A histidine sits on a helix of the target, a UspA domain protein from Desulfurococcaceae, offering a ring that can both pack against a binder and form hydrogen bonds. The site around it combines leucines and charged side chains on that helix with a largely hydrophobic strand. The binder is a 71-residue miniprotein. All structures and effects on binding described here are computed, not measured.

Target sequence: MAYKEAPTYEISFMFRRILVPIDGSENSLKALDLAADLAKHYGSHVTVIFAKPKGYNADFKPLEKARKRIENKGIDAEFKELEFDPAENSTAGKILEEIVNGNYDLVVMGARGRTLSSEITIGSKALSIASNSPVTVIIVR

Starting binder: SYLRFKLGDYTVILISDDYVLIMQGDRMVIYDLEDDEELEIIGKDIGGPANVTPESIKRIKEIVKEWLEAQ

Backbone model:
Amino acid sequence: MAYKEAPTYEISFMFRRILVPIDGSENSLKALDLAADLAKHYGSHVTVIFAKPKGYNADFKPLEKARKRIENKGIDAEFKELEFDPAENSTAGKILEEIVNGNYDLVVMGARGRTLSSEITIGSKALSIASNSPVTVIIVR
Amino acid sequence: SYLRFKLGDYTVILISDDYVLIMQGDRMVIYDLEDDEELEIIGKDIGGPANVTPESIKRIKEIVKEWLEAQ
């Protein structure tokens, strides 16, 4: 039998500031969908980032895709491009810097990047971030 | 609105038609209702993934289904 009670607040502190790394792939946008659902439920602030290596020629505009994906969901979101020098850092490294230096409670990200197949595999970038993050990471397949 | 309930030591929250959040003490998991699977959760500020059983998932899905049909 189901019980309905007043809301518990044990987990709500984890949903105030959510970071969503994206790269324009469908998998990363599905992660954004989950974050938006959480934000709609809890009133979260969502920060969507694209880590862009210097010299990258981005014809597809990942942040524009992300904005359109959630534009009608009525959530509190901001969109940031984080540029880095690939000679000195990596996509995963730049995202980890943002996690460490920001005030995020949760990271929601895709299991795969643009260059990986749609098969069920956690890519090296996602695994590196999740393994090294001081903040809880949810991986969307 | 939304659905929130307790089942044993779980607190269960329907966050969308596709996802339910299951909390168990300081542990949690997000369950994908469409794909019928748990999402990977890795955290140092939680006790780990919630320990859900096939029976508890079955019961949670029944409760969610009944609530959705009543809407």
């Amino acid at each position: 039998m189901a019980y309905k009670e007043a809301p518990t607040y044990e987990i709500s502190f984890m949903f105030r500031r959510i970071l969503v790394p994206i790269d324009g792939s469908e998998n990363s946008l599905k992660a954004l969908d989950l974050a938006a659902d959480l934000a709609k439920h809890y009133g979260s602030h969502v920060t969507v980032i694209f880590a862009k290596p210097k010299g990258y020629n981005a014809d597809f505009k990942p942040l524009e895709k992300a904005r359109k994906r959630i534009e009608n969901k009525g959530i509190d979101a901001e969109f940031k491009e984080l540029e880095f020098d690939p000679a000195e850092n990596s996509t995963a490294g730049k995202i980890l810097e943002e996690i460490v230096n920001g005030n995020y409670d949760l990271v929601v990200m895709g299991a795969r990047g643009r260059t990986l197949s749609s098969e069920i595999t956690i890519g090296s970038k996602a695994l590196s971030i999740a393994s090294n993050s001081p903040v809880t990471v949810i991986i969307v397949r | 609105s939304y659905l929130r309930f307790k089942l044993g030591d779980y607190t269960v929250i329907l966050i969308s038609d596709d996802y339910v959040l299951i909390m168990q003490g300081d542990r949690m998991v997000i369950y994908d209702l469409e794909d019928d699977e748990e999402l990977e959760i890795i955290g140092k500020d939680i006790g780990g993934p919630a320990n859900v059983t096939p029976e508890s998932i079955k019961r949670i899905k029944e409760i969610v289904k009944e609530w959705l049909e009543a809407q």

At the start, the binder's second strand lies against the target helix bearing that histidine, His41, while its fifth strand pairs with the backbone of target Val137 and Ile139. Each variant is compared with the parent sequence, the best design up to that point.

## Variant 1: Ile30Tyr

Ile30Tyr, in the binder's fourth strand, comes out far behind in the prediction. The isoleucine rests against target Leu34 and Ile138, and with tyrosine no reliable complex emerges. The larger ring probably does not fit between helix and strand.

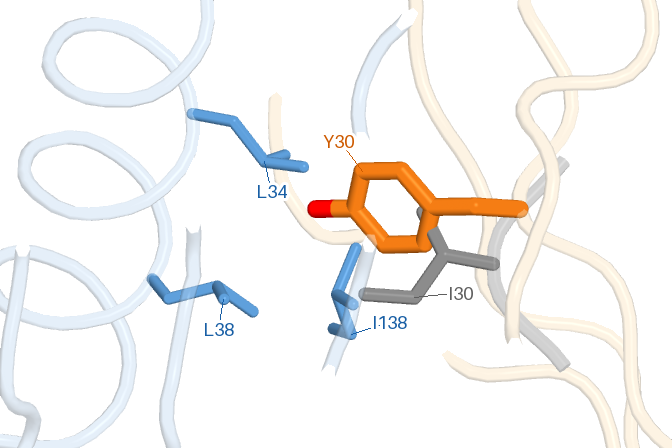
Ile30Tyr, with the old side chain in gray, the new one in orange, and target Leu34, Leu38 and Ile138 in blue. In every panel, a dashed line is a polar contact in that particular model; only those that persist from model to model count as bonds in the text.

## Variant 2: Leu39Ile and Ile41Tyr

Together, Leu39Ile and Ile41Tyr in the fifth strand give a large predicted loss. Both original side chains contact target Ile138, and the variant cannot be placed with confidence. Crowding is plausible, but this pair alone cannot show which mutation is responsible.

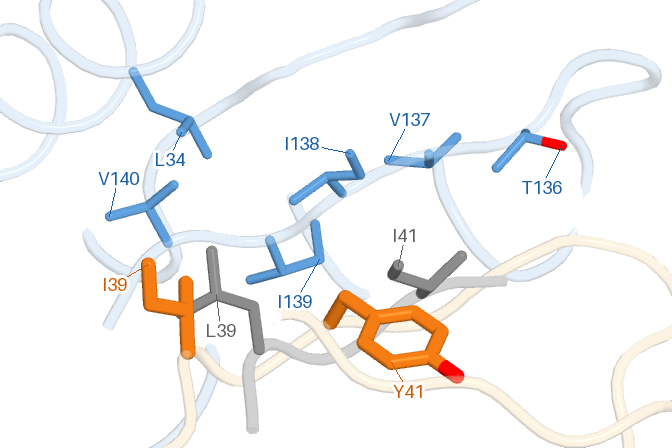
Leu39Ile and Ile41Tyr beside target Leu34 and Thr136 through Val140.

## Variant 3: Leu14Phe and Ile46Gln

Combining Leu14Phe in the second strand with Ile46Gln in a loop is expected to hurt. Binder Leu14 only grazes target His41, while binder Ile46 leans on target Met14. The variant's placement is uncertain, and either added bulk or a lost hydrophobic contact could be the cause.

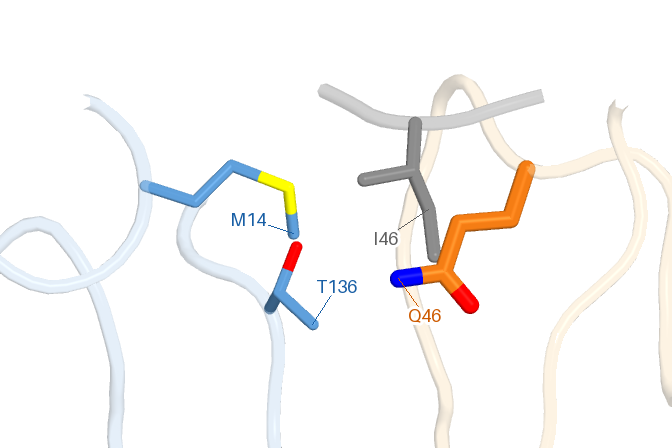
Ile46Gln with target Met14 and Thr136.

## Variant 4: Ile15Asn

Ile15Asn, in the second strand, is predicted to weaken binding greatly. Isoleucine nestles against target Leu38 and His41, whereas asparagine yields no dependable bound structure. A small polar amide seems a poor substitute for hydrocarbon here.

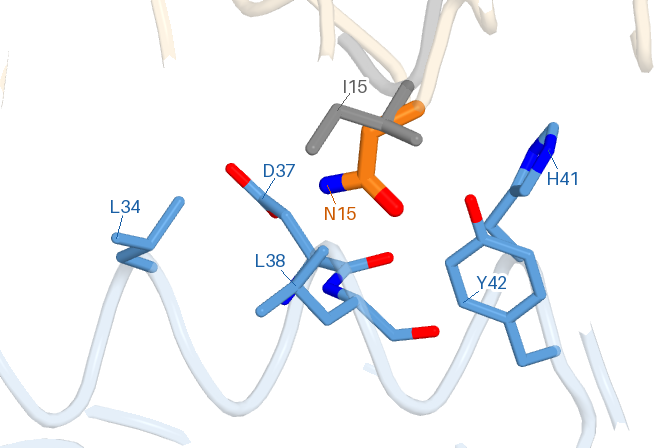
Ile15Asn facing target Leu38, His41 and their helical neighbors.

## Variant 5: Ile15His

At the same position, Ile15His falls far behind in the prediction. The model no longer settles on a placement, suggesting that a flat, polar ring cannot reproduce isoleucine's fit against target Leu38 and His41 either.

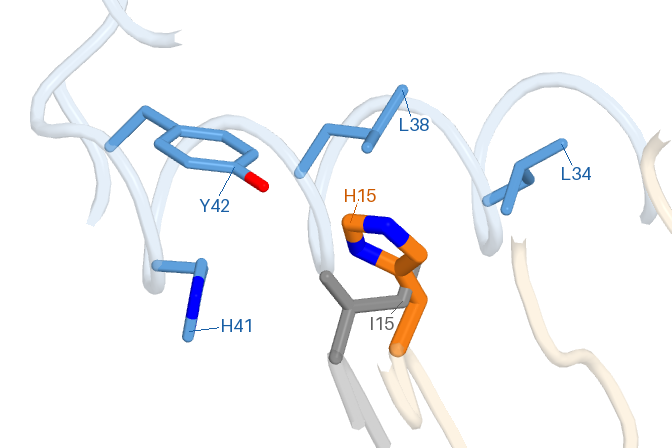
Ile15His among target Leu34, Leu38, His41 and Tyr42.

## Variant 6: Tyr2Ile and Met23Arg

Tyr2Ile in a loop and Met23Arg in the third strand leave the prediction about level, so the parent sequence stays. Position 2 now only brushes target His41, and position 23 loses target Ile11. The binder shifts, gaining contacts elsewhere with target Ile11, Thr136 and Val140 while giving up others with Leu34, Asp37 and His41. These exchanges may cancel.

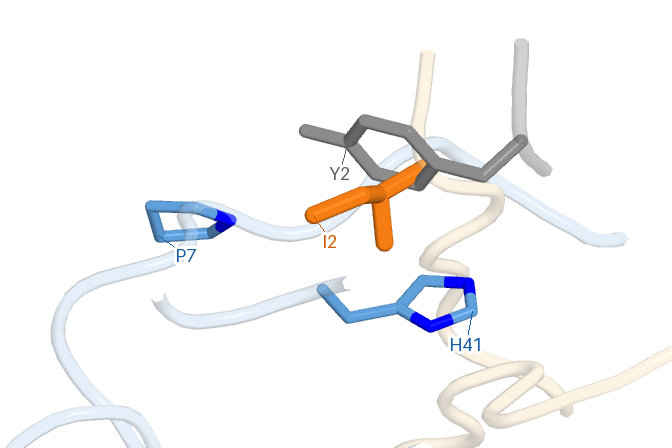
Tyr2Ile near target Pro7 and His41.

## Variant 7: Ser16Asp

Ser16Asp, in the second strand, brings a large predicted loss. The serine touches target Asp37 and hydrogen-bonds to it, and no convincing complex forms with aspartate. Repulsion between neighboring carboxylates is a likely reason.

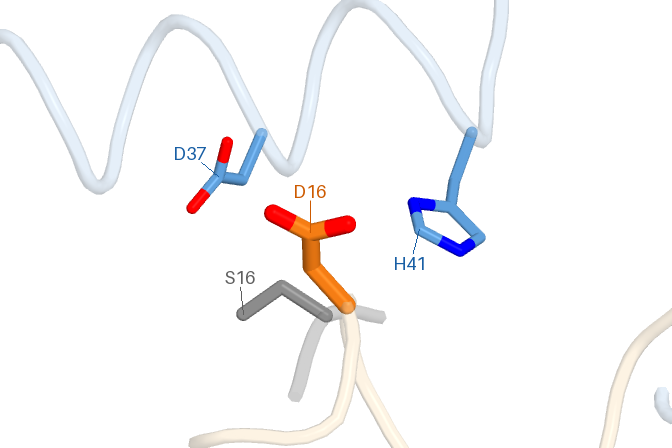
Ser16Asp with target Asp37 and His41.

## Variant 8: Asp18Arg

The loop mutation Asp18Arg is predicted to strengthen binding greatly and enters the parent sequence. The aspartate has no stable target contact, and the arginine lies near target Lys30, a like charge, which does not explain the gain. Elsewhere, binder Ile15 adds contacts with target Asp37 and Tyr42, although binder Ile13 loosens from target His41 and hydrogen bonds to target Thr136 and Arg141 disappear. Reversing the charge may suit a target helix that also carries Asp33 and Asp37.

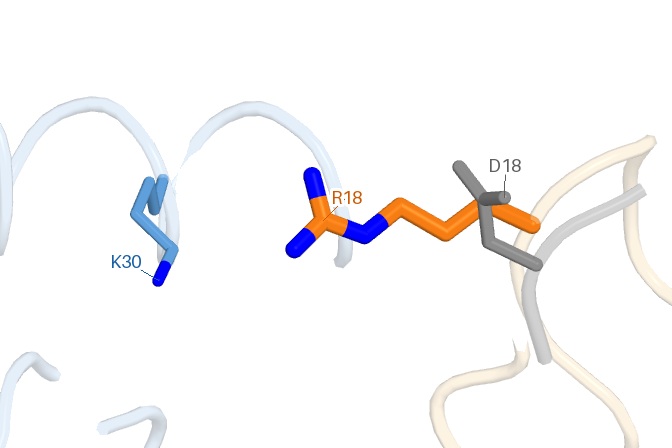
Asp18Arg beside target Lys30.

## Variant 9: Tyr2Ile and Ile42Glu

Paired with Ile42Glu in the fifth strand, Tyr2Ile comes out behind in the prediction. Position 2 still meets target His41. Glutamate keeps the backbone hydrogen bond to target Val137 but loses isoleucine's packing against target Ala130. That could account for the result, though the mutations are not separated.

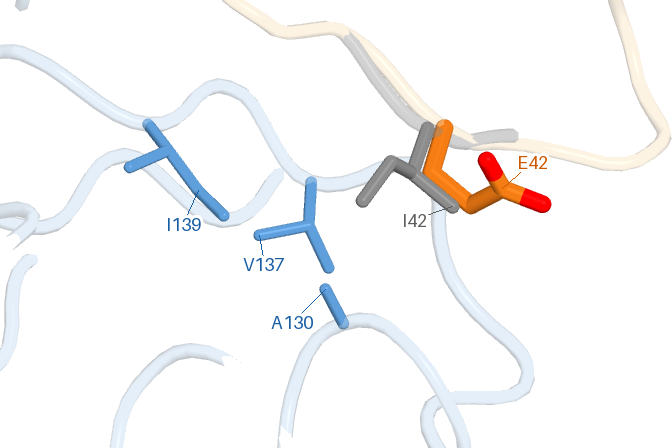
Ile42Glu with target Ala130, Val137 and Ile139.

## Variant 10: Arg4Phe

Arg4Phe, in the first strand, is expected to hurt. Arginine skims target Glu5 and Pro7, and phenylalanine just as lightly meets target Tyr3, Lys4 and Pro7. Binder Asp45 even regains its hydrogen bond to target Thr136, so the contacts leave the loss unexplained.

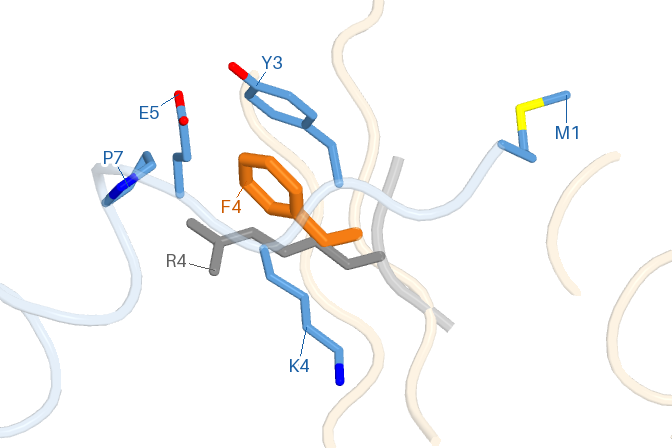
Arg4Phe alongside target Tyr3, Lys4, Glu5 and Pro7.

## Variant 11: Leu3Ala

Leu3Ala, in the opening loop, gives a predicted loss. Neither side chain holds a lasting contact with the target. Binder Ile15 loses target Tyr42 while binder Asp45 gains a hydrogen bond to target Thr136, so the effect may be indirect, through how the binder sits.

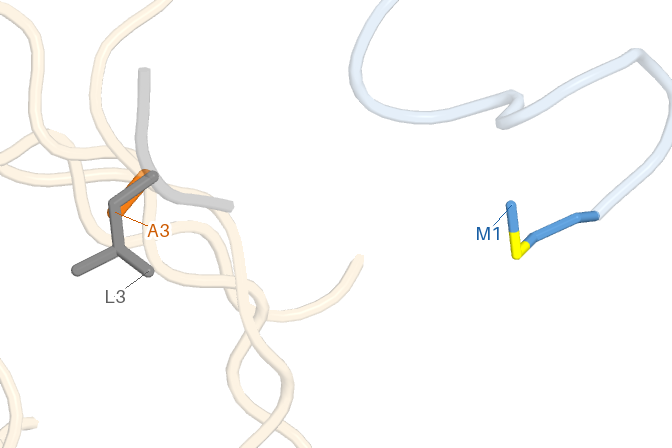
Leu3Ala with target Met1.

## Variant 12: Asp45Leu

Asp45Leu, in the loop after the fifth strand, is predicted to weaken binding sharply. Aspartate hardly reaches target Thr136, whereas leucine packs against both it and target Met14. Meanwhile, binder Ile30 loses target Leu34. New local packing may come at the expense of fit elsewhere.

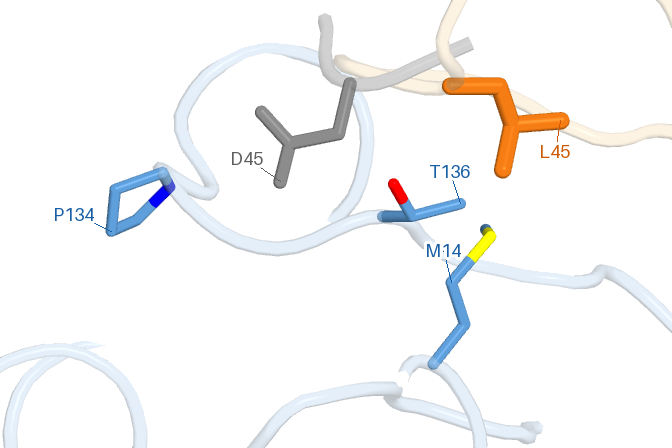
Asp45Leu near target Met14, Pro134 and Thr136.

## Variant 13: Tyr2Asn and Ile13Glu

Tyr2Asn in the opening loop and Ile13Glu in the second strand come out ahead in the prediction, and both are carried forward. Asparagine touches target His41 more lightly than tyrosine does. Where isoleucine only grazes target His41 and Tyr42, glutamate packs against both and hydrogen-bonds to them. A carboxylate suits these hydrogen-bond donors, but the gain belongs to the pair of mutations.

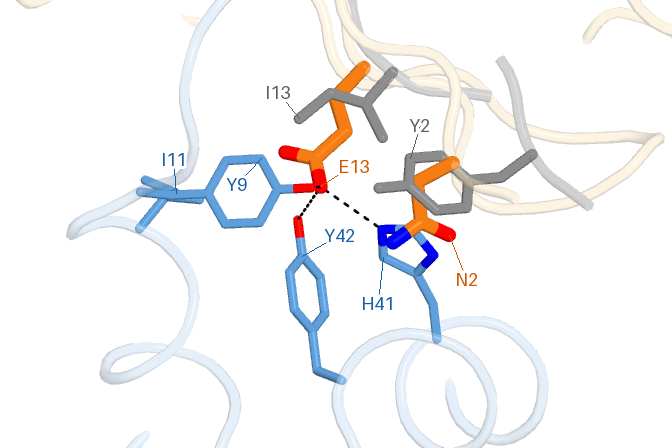
Tyr2Asn and Ile13Glu with target Tyr9, Ile11, His41 and Tyr42.

## Variant 14: Ile15Gln

Ile15Gln, in the second strand, produces a large predicted loss. Isoleucine now spans target Asp37, Leu38, His41 and Tyr42. Glutamine retains only Leu38 and Tyr42, hydrogen-bonding to the latter as binder Glu13 loses its own bond there. As with asparagine and histidine, a polar group apparently cannot replace the hydrophobic fit.

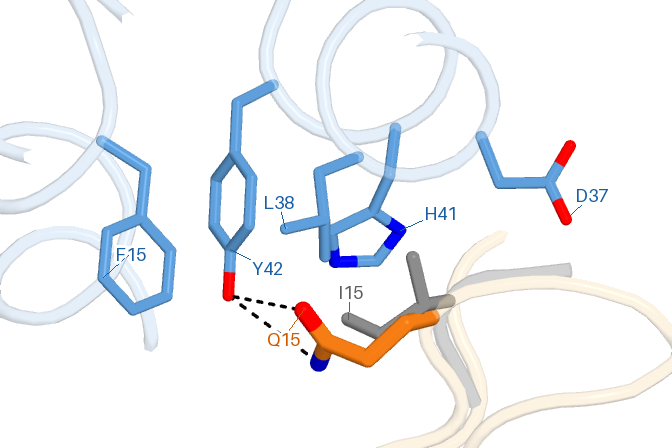
Ile15Gln among target Phe15, Asp37, Leu38, His41 and Tyr42.

## Variant 15: Ser16Tyr

One position along, Ser16Tyr is expected to hurt badly. Serine hydrogen-bonds to target Asp37, but tyrosine leaves the binder without a trustworthy placement. Although it also has a hydroxyl, its bulky ring probably holds that group too far out.

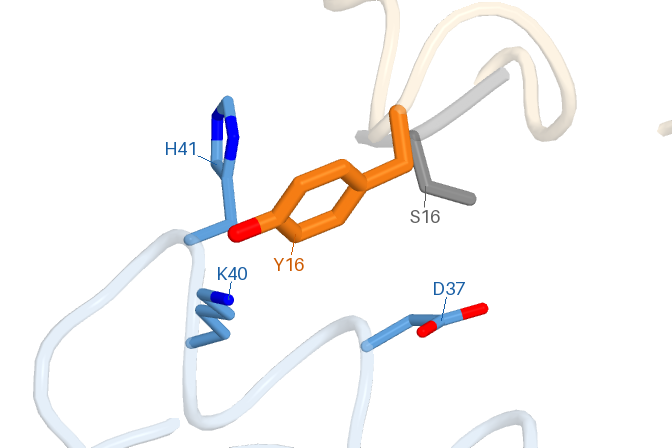
Ser16Tyr facing target Asp37, Lys40 and His41.

## Variant 16: Arg18Asn

The loop mutation Arg18Asn is predicted to weaken binding. It removes the like-charge pairing with target Lys30 but makes no persistent contact itself. Binder Tyr19 loses target Asp37, while packing appears at target Ala130, Thr136 and Ile138. Since arginine outranks both aspartate and neutral asparagine, its positive charge or its length may be useful.

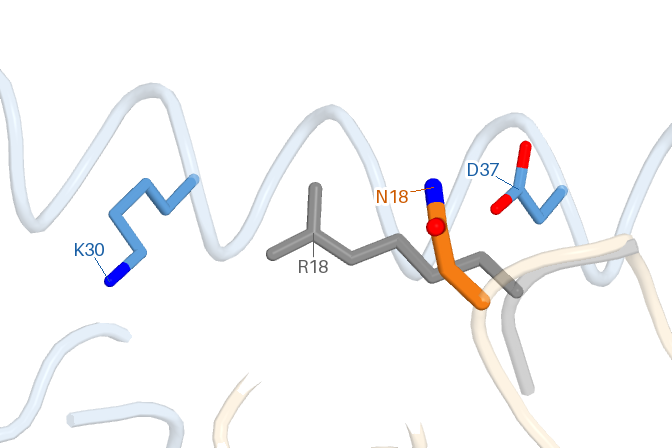
Arg18Asn with target Lys30 and Asp37.

## Variant 17: Leu39Ile

Leu39Ile alone, in the fifth strand, gives a predicted gain and joins the parent sequence. The side chain keeps target Val140 and trades target Ile138 for Leu34, thereby bridging strand and helix. Isoleucine's branching near the backbone also tends to suit strands. This points to Ile41Tyr as the likely problem in variant 2, though the parent sequence differs.

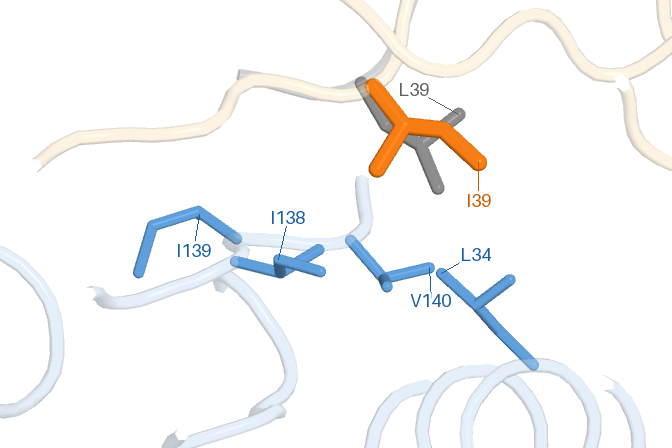
Leu39Ile beside target Leu34, Ile138, Ile139 and Val140.

## Variant 18: Glu13Ile

Glu13Ile restores the original second-strand residue with essentially no predicted change, and glutamate stays. The hydrogen bonds to target His41 and Tyr42 give way to faint contacts, so they seem to add little net benefit. Tyr2Asn may therefore matter in variant 13, but it is never tested alone.

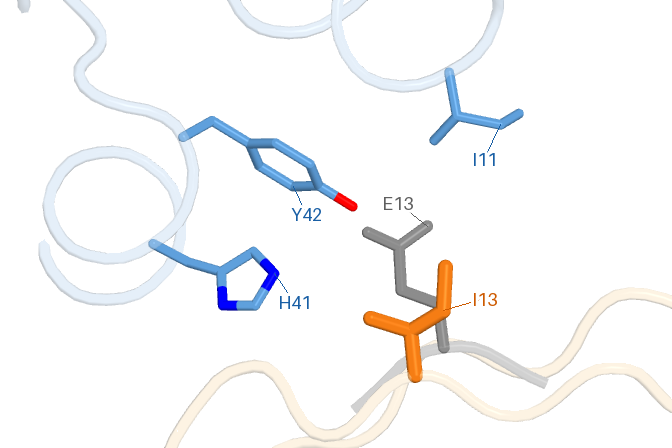
Glu13Ile with target Ile11, His41 and Tyr42.

## The resulting design

The best design overall is variant 17, carrying Tyr2Asn, Ile13Glu, Asp18Arg and Leu39Ile. It comes out far ahead of the start in the prediction, with a confidently modelled interface.

Final binder: SNLRFKLGDYTVELISDRYVLIMQGDRMVIYDLEDDEEIEIIGKDIGGPANVTPESIKRIKEIVKEWLEAQ

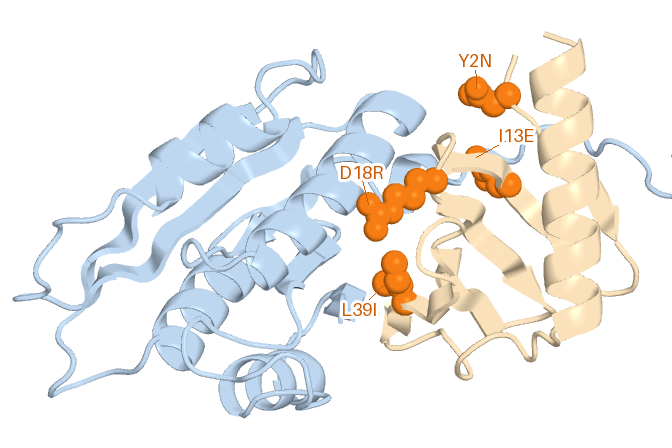
The final complex, with the target in pale blue, the binder in pale orange and the side chains that differ from the start as orange spheres.

## What this target wants

Along the target helix, the predictions favor a branched hydrophobic side chain at binder position 15, where isoleucine covers target Leu38 and His41, and a small hydrogen-bond donor at position 16, where serine meets target Asp37. They prefer arginine at binder position 18 despite nearby target Lys30, while position 13 accepts glutamate or isoleucine.

Along the target strand, the favored design pairs the backbone of binder Glu40 and Ile42 with target Ile139 and Val137. Isoleucines at binder positions 30, 39 and 41 cover target Leu34, Val140 and Ile138. Salt bridges flank this packing, from binder Asp35 and Glu37 to target Lys30 and from binder Glu40 to target Arg141, though no variant tests them directly.

The predictions disfavor polar replacements at binder position 15, aspartate or tyrosine at 16, and tyrosine at 30 and probably 41. They also argue against alanine at 3, phenylalanine at 4 and leucine at 45, even though that leucine adds contact with the target.